Side-chain edits in an antibody Fv against GvpG

The starting design was an antibody Fv directed at the gas vesicle protein GvpG from Flavobacterium. Nothing was measured experimentally: all structures and effects on binding were computed predictions.

Target sequence: MVKTQLQEVFGKLSPYVKNRVMPVIDILLERAEDLDSMNRKDNVDYYEDELESIMKEVRKIKYIEDQWQIMNAKLKNN

Starting design: VH: EVQLVQSGAEVKKPGESLKISCKGSGYTFTRYNIGWVRQMPGKGLEWMGIIRPLNSKSRYSPSFQGQVTISADKSITTAYLQWSSLKASDTAMYYCARVDPSNASGIFDLWGQGTLVTVSS VL: DIVMTQTPLSSPVTLGQPASISCRSSQSLSVFGIFKFLSWLQQRPGQPPRLLIYETSNRHSGVPDRFSGSGAGTDFTLKISRVEAEDVGVYYCMQTMQEPFTFGGGTKVEIK

Predicted structure:
């Protein structure tokens, strides 16, 4: 299920990042629920386009988390 | 042509029911959400709520929760706004707008022409 | 609710001169500079709203380049570099970060 996989990804976010991107997370989980509930065979092109669109936004969130982790590591080493 | 076409102006009395429509054409209706916005005479814009036609789930501004019903029929690419019992204070212009959910920013990129609702005794 | 405050309420402008409209939000509308939730709408007299600017500074398709948006955090600006007669109307900022989505009170641009 797409929703469950996204929940696992978002569960690994640092609290600081997660709190600030929560509006985006909520939208993406709702979109994933819709994908999970549709008849995939009758909607292949829409399903694949929507999934790629969701993952594009997820990649932005992961980029933010990566930058946060880099900044945290620098602060701890100084 | 990509457009949202709303039903015509309405003149009603208090206590009457009303359902106005917003028909999308020229695009894949279920890829977008539809929001409803009120503009009272001489006033600004107020977001009333939004519907996802793909799953018929609607969400409302707290100011409008329980006051109106937002629905959609994706088979005819149409969204609806309805009142069970109109009040004089419902006199306003009502707009539907398309919202692109694929951009997390929730962009209202296409607007209907508006439906004027006049409620008077 | 996120409160959107627009100034000025009215902006009479000589044709061909610049106009500047300010919008302030009660909360930041930018998340890490990557997610941006501020739009500008134009409503000409007797017409529906139309999207001008999304994500703070991106012009919507078909919007002339004399319109520009800027800002960060809680402070946003819409500029019209050279006001034309067709620019008469009311301009609204709008946030889509948090439901209920909210609008500024509007700024009326008119030719003097």
């Amino acid at each position: 299920m797409v929703k469950t996989q996204l929940q696992e990804v978002f569960g690994k976010l640092s609290p600081y990042v997660k709190n600030r991107v929560m509006p985006v997370i909520d939208i993406l989980l709702e979109r994933a629920e819709d994908l999970d509930s549709m008849n995939r065979k009758d909607n292949v092109d829409y399903y694949e386009d929507e999934l790629e669109s969701i993952m594009k936004e997820v990649r932005k969130i992961k980029y933010i988390e990566d930058q946060w982790q880099i900044m945290n590591a620098k602060l701890k080493n100084n | 042509e990509v457009q949202l076409v709303q039903s015509g102006a309405e003149v009603k009395k208090p206590g009457e029911s009303l359902k106005i429509s917003c028909k999308g054409s020229g695009y894949t209706f279920t890829r977008y959400n539809i929001g409803w916005v009120r503009q009272m005479p001489g006033k600004g814009l107020e977001w009333m709520g939004i519907i996802r036609p793909l799953n018929s789930k609607s969400r409302y501004s707290p100011s409008f929760q329980g006051q109106v019903t937002i629905s959609a029929d994706k088979s005819i690419t149409t969204a609806y706004l309805q009142w069970s019992s109109l009040k004089a204070s419902d006199t306003a212009m009502y707009y539907c707008a398309r919202v692109d959910p694929s951009n997390a920013s929730g962009i209202f990129d296409l607007w209907g022409q508006g439906t004027l609702v006049t409620v008077s005794s | 609710d996120i409160v959107m405050t627009q100034t000025p309420l009215s902006s009479p402008v000589t044709l061909g001169q610049p106009a500047s409209i300010s919008c302030r939000s009660s909360q930041s509308l930018s998340v890490f500079g990557i997610f941006k939730f501020l739009s500008w709408l134009q409503q000409r007299p007797g017409q529906p709203p139309r999207l001008l600017i999304y994500e703070t500074s991106n012009r919507h398709s078909g919007v002339p380049d004399r319109f520009s948006g800027s800002g960060a955090g809680t402070d946003f600006t819409l500029k019209i570099s050279r006001v034309e007669a067709e620019d008469v109307g009311v301009y609204y900022c709008m946030q889509t970060m948090q439901e209920p989505f909210t609008f500024g009170g509007g700024t009326k641009v008119e030719i003097k």

Residues are numbered sequentially along each chain, not by an antibody scheme. The Fv sat against a helical surface of the target. In CDR-L1, light-chain F32, I34 and F35 covered a largely hydrophobic patch around target V21, V24 and I64. In CDR-H2, heavy-chain R52, K57 and R59 formed salt bridges with an acidic cluster, target E30, E33 and D34. CDR-H3 touched target V24 and R31.

1. With light-chain F32L, predicted affinity fell. The phenylalanine had rested against target Y16, V17, R20, V21 and I64, whereas the leucine variant could not be placed reliably. Leucine is hydrophobic but smaller, and probably could not span the same surface.

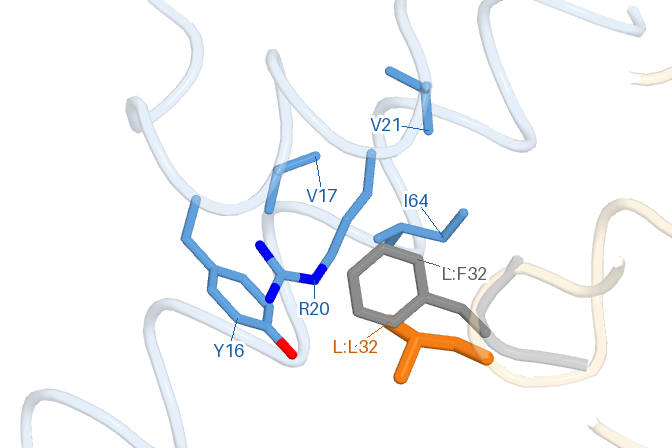
Light-chain F32L, with the old side chain in gray, the new one in orange, and target Y16, V17, R20, V21 and I64 in blue. Dashes in these pictures mark polar contacts in a single prediction; only those that persist from model to model count as bonds in the text.

2. Light-chain V31D was expected to hurt binding. Valine had packed against target R20, and no dependable pose emerged with aspartate. Although aspartate can pair with arginine, the cost of stripping water from a charge beside a hydrophobic patch may have outweighed that attraction.

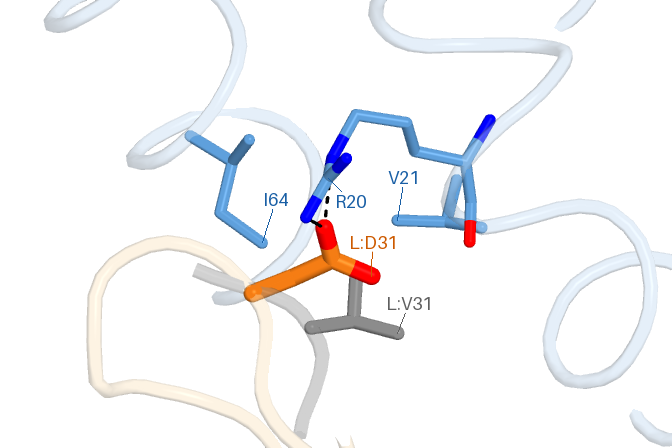
Light-chain V31D beside target R20, V21 and I64.

3. Light-chain V31Y left predicted affinity about the same. Tyrosine kept the contact with target R20 and also reached V21, P23 and V24, but heavy-chain R59 lost its salt bridge to target E30. Broader packing brought no net benefit, and the starting design remained the parent.

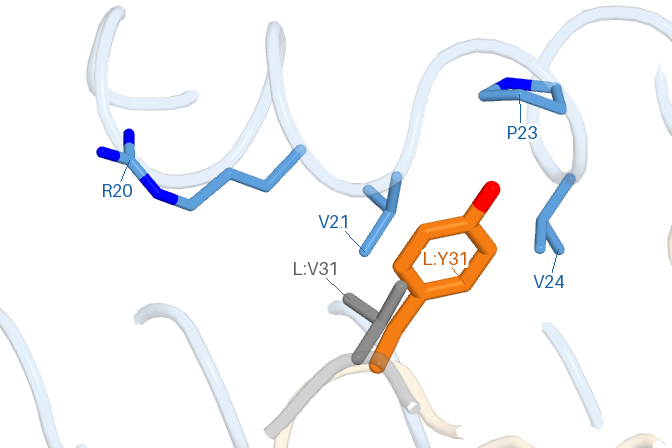
Light-chain V31Y with target R20, V21, P23 and V24.

4. The heavy-chain N103G variant was predicted to bind more tightly and became the parent. This CDR-H3 asparagine had made no stable target contact, whereas glycine formed a backbone hydrogen bond to target R31. Glycine's conformational freedom plausibly let the loop settle into that arrangement. Elsewhere, light-chain V31 gained contact with target V21, and heavy-chain L54 lost contact with target D34.

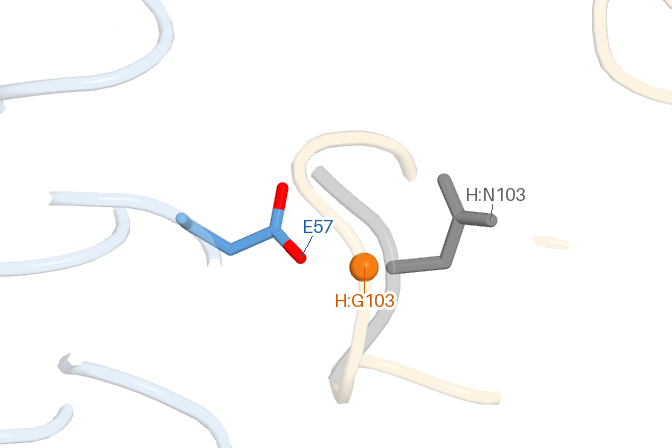
Heavy-chain N103G near target E57.

5. Heavy-chain R52G was expected to reduce affinity. In the parent, this arginine lay against target D34 and formed a salt bridge with it. Glycine made no lasting contact and the Fv adopted a different pose, suggesting that the arginine had helped hold this parent in place.

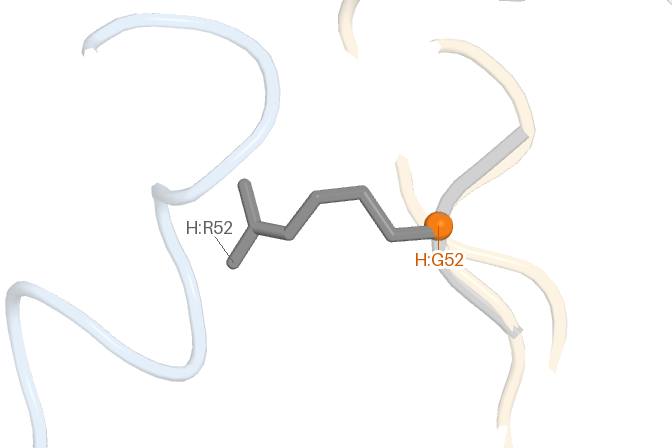
Heavy-chain R52G, with the parent laid onto the new pose and no target residue near enough to draw.

6. Heavy-chain R52H made binding less likely, by the model. The salt bridge to target D34 disappeared and the pose changed, with histidine touching target A73 and hydrogen-bonding to its backbone. Shorter and mostly uncharged, histidine was apparently a poor substitute at the acidic cluster.

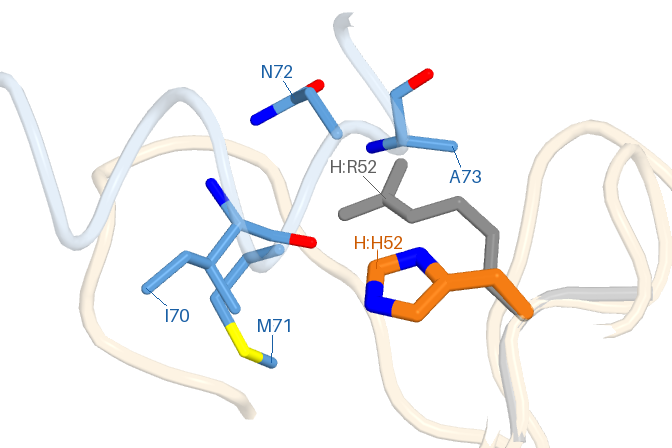
Heavy-chain R52H near target I70, M71, N72 and A73, with the parent laid onto the new pose.

7. With light-chain F35P, predicted affinity fell sharply. The ring had packed against target V24, K60, I61 and I64, and the variant had no reliable placement. Proline both removes the aromatic surface and restricts the backbone, so it may also have distorted CDR-L1.

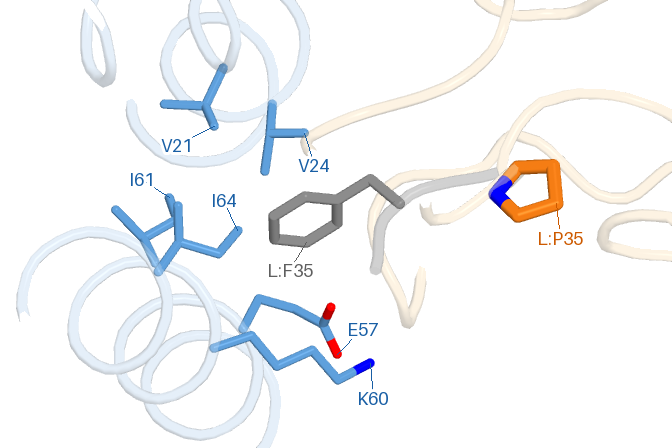
Light-chain F35P laid onto the parent's pose, with target V21, V24, E57, K60, I61 and I64.

8. The heavy-chain R52N variant was predicted to bind more weakly. The pairing with target D34 was lost, and in an altered pose asparagine only grazed target N72 and A73. This parent seemed to depend on the arginine for its orientation.

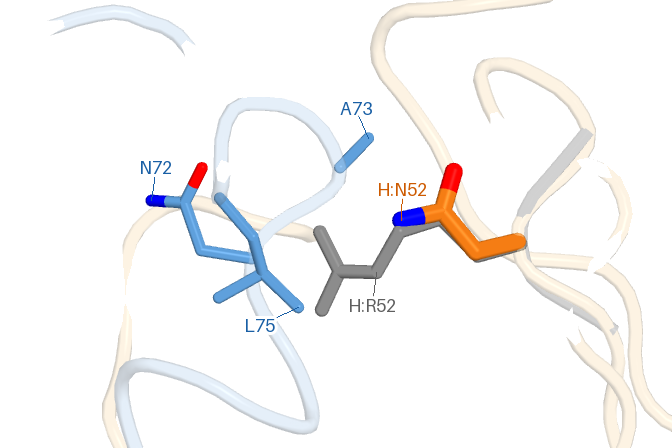
Heavy-chain R52N near target N72, A73 and L75, with the parent laid onto the new pose.

9. Heavy-chain P101R was expected to enhance affinity greatly, and it was carried forward. Proline had offered only a backbone hydrogen bond to target R31. Arginine kept that bond, packed against target E30 and R31, and formed salt bridges with E30 and D34, so its reach and positive charge probably suited the acidic cluster. Heavy-chain N33 and R52 also gained hydrogen bonds to target E30, although some CDR-H2 contacts with target D34 and Y46 were lost.

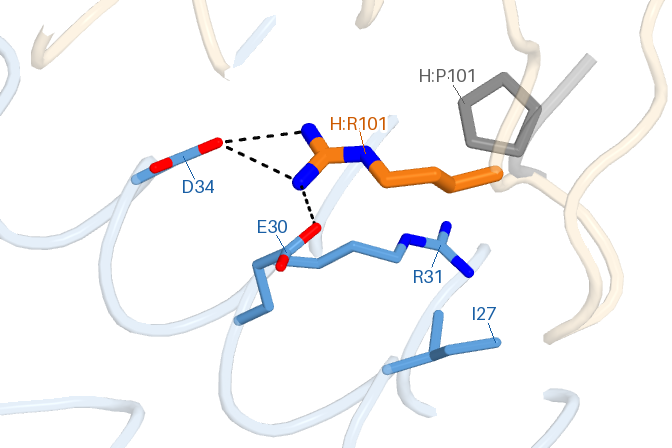
Heavy-chain P101R with target I27, E30, R31 and D34.

10. Light-chain V31L made no appreciable difference to predicted affinity and was not kept. Valine had packed against target R20 and V21, while leucine merely brushed these and V24. Light-chain M97 also lost contact with target P23. Close packing at light-chain position 31 appeared to matter little.

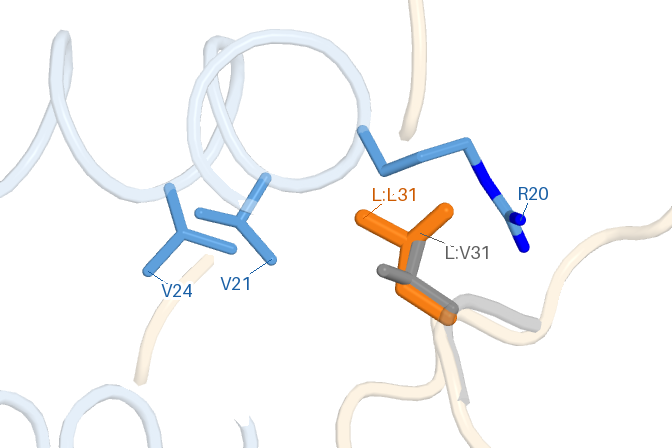
Light-chain V31L beside target R20, V21 and V24.

11. Light-chain F32I lowered predicted affinity. Phenylalanine had touched target Y16, R20, V21 and I64, but isoleucine retained only I64, and neighbouring light-chain V31 lost contact with target V21. As with leucine, an aliphatic side chain seemed unable to replace the broad ring.

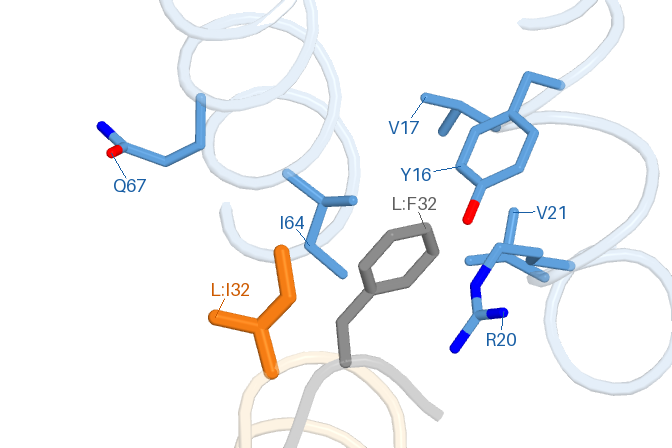
Light-chain F32I with target Y16, V17, R20, V21, I64 and Q67.

12. Heavy-chain R101W was expected to hurt. Tryptophan kept the backbone hydrogen bond to target R31 and lay against I27, but gave up the salt bridges to E30 and D34. Heavy-chain N33 also lost its hydrogen bond to target E30. Bulk apparently did not compensate for charge.

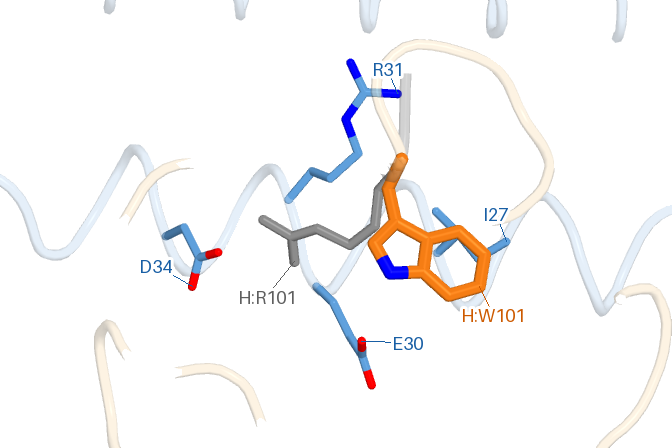
Heavy-chain R101W with target I27, E30, R31 and D34.

13. The heavy-chain R31K variant was less likely to bind, by the model. At this CDR-H1 position, both arginine and lysine packed against target Y46, so the contacts did not explain the difference.

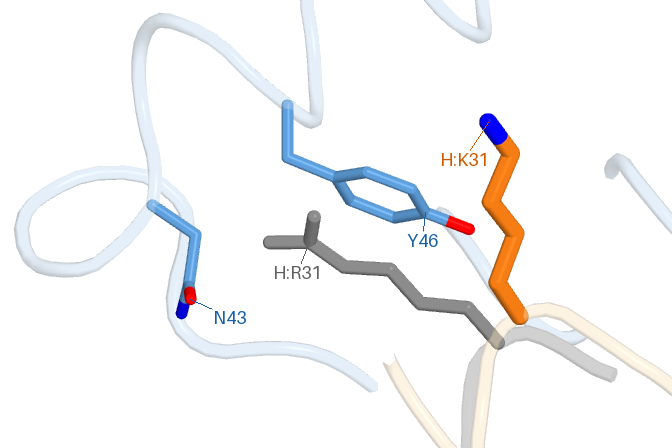
Heavy-chain R31K beside target N43 and Y46.

14. With heavy-chain G106Y, predicted affinity rose, and the variant became the parent. Glycine had only skimmed target I27, whereas tyrosine packed against I27 and E30 and hydrogen-bonded to E30. The ring probably filled unused space beside CDR-H3 while its hydroxyl suited the acidic neighbour. The gain came despite the loss of the salt bridge between heavy-chain R52 and target E30.

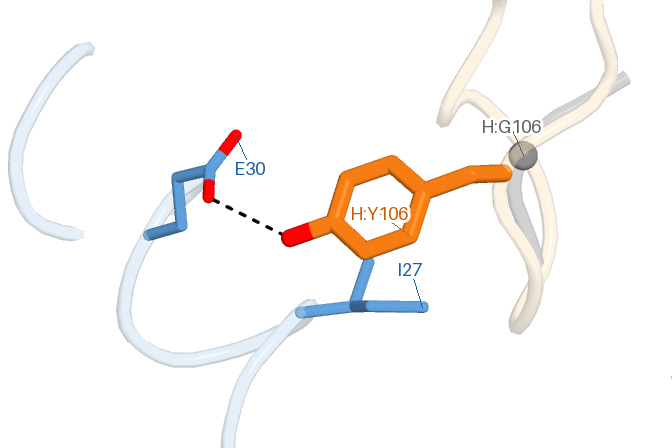
Heavy-chain G106Y beside target I27 and E30.

15. Heavy-chain R101Y was expected to reduce affinity. Tyrosine contacted target I27, E30 and R31, but offered a hydrogen bond to E30 in place of the salt bridges to E30 and D34. Heavy-chain S102 lost backbone hydrogen bonds to target R31 and S53, and heavy-chain A104 lost contact with target E57. A new hydrogen bond from heavy-chain R31 to target N43 seemingly could not offset these losses.

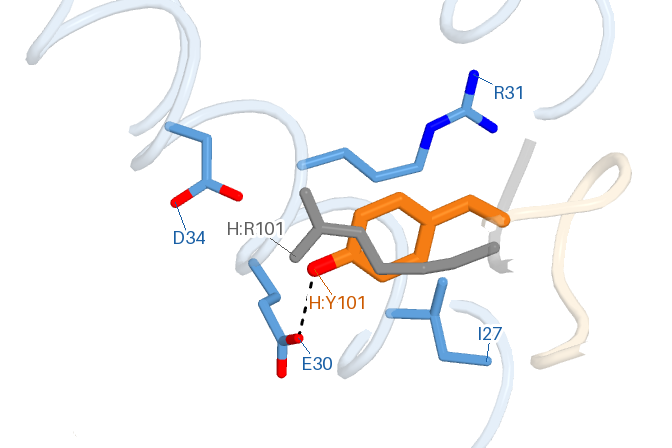
Heavy-chain R101Y with target I27, E30, R31 and D34.

16. Heavy-chain R52N, made in the current parent, left predicted affinity essentially unchanged and was not kept. Arginine had contacted target E30 and formed salt bridges with E33 and D34; asparagine hydrogen-bonded to E30 and D34. Target E30 also lost its salt bridge with heavy-chain R59 and its packing with heavy-chain Y106. The same edit had been unfavorable in variant 8, so the heavy-chain R101 and Y106 acquired since may have made the pose less dependent on this arginine.

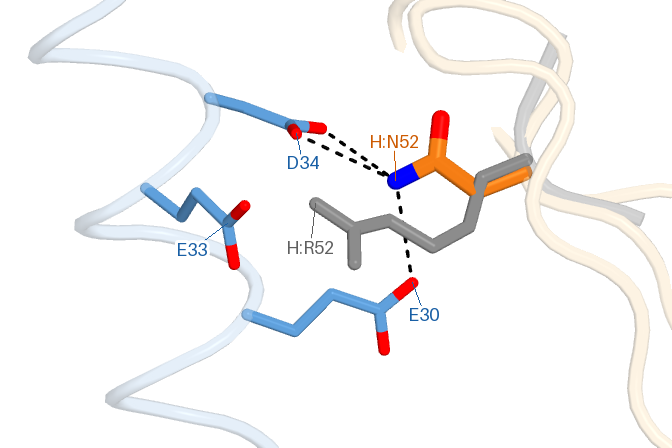
Heavy-chain R52N with target E30, E33 and D34.

17. The heavy-chain R101E variant was predicted to bind more weakly. Glutamate kept the backbone hydrogen bond to target R31 and touched I27, but replaced the salt bridges with a negative charge near E30, where repulsion was likely. Target E30 also lost its hydrogen bond with heavy-chain N33 and its packing with heavy-chain Y106.

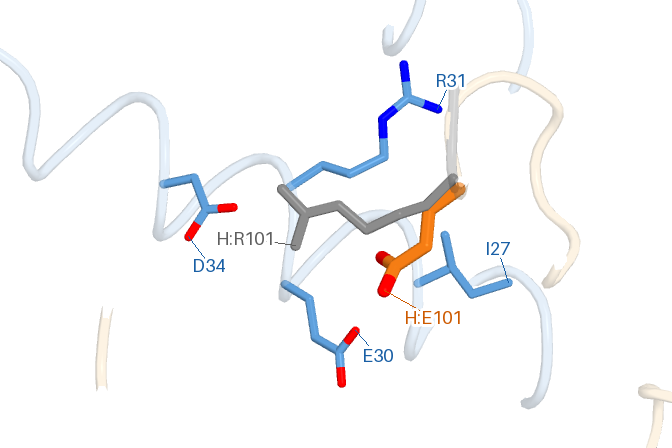
Heavy-chain R101E with target I27, E30, R31 and D34.

The best design was variant 14, carrying heavy-chain P101R+N103G+G106Y. It was predicted to bind far more tightly than the starting design, and its interface was modelled with confidence.

Final design: VH: EVQLVQSGAEVKKPGESLKISCKGSGYTFTRYNIGWVRQMPGKGLEWMGIIRPLNSKSRYSPSFQGQVTISADKSITTAYLQWSSLKASDTAMYYCARVDRSGASYIFDLWGQGTLVTVSS VL: DIVMTQTPLSSPVTLGQPASISCRSSQSLSVFGIFKFLSWLQQRPGQPPRLLIYETSNRHSGVPDRFSGSGAGTDFTLKISRVEAEDVGVYYCMQTMQEPFTFGGGTKVEIK

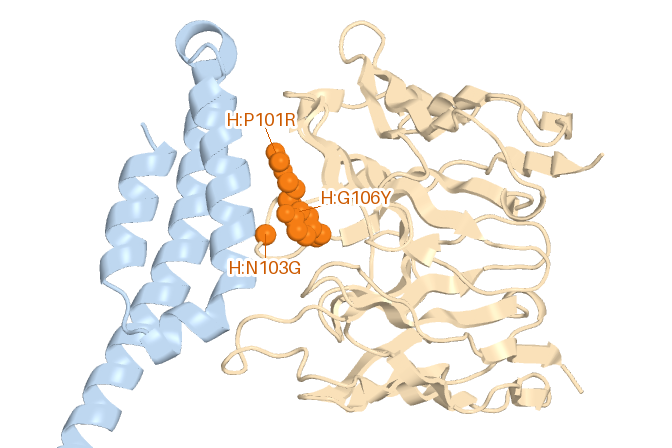
The final complex, with the target in pale blue, the Fv in pale orange, and heavy-chain P101R+N103G+G106Y as orange spheres.

Overall, the predictions favored a binder that matched both the acidic and the hydrophobic parts of this surface. Around target E30 and D34, they favored arginine at heavy-chain 101, supported by tyrosine at heavy-chain 106 against target I27 and E30, and by glycine at heavy-chain 103 for a backbone hydrogen bond to target R31. Arginine was preferred to lysine at heavy-chain 31, and was the safest choice at heavy-chain 52, where asparagine was tolerated only with the later CDR-H3.

On the hydrophobic patch around target V21, V24 and I64, the predictions favored phenylalanine at light-chain 32 and 35, while light-chain 31 accepted valine, leucine or tyrosine. They argued against aromatic or acidic replacements at heavy-chain 101, aspartate at light-chain 31, aliphatic side chains at light-chain 32, and proline at light-chain 35.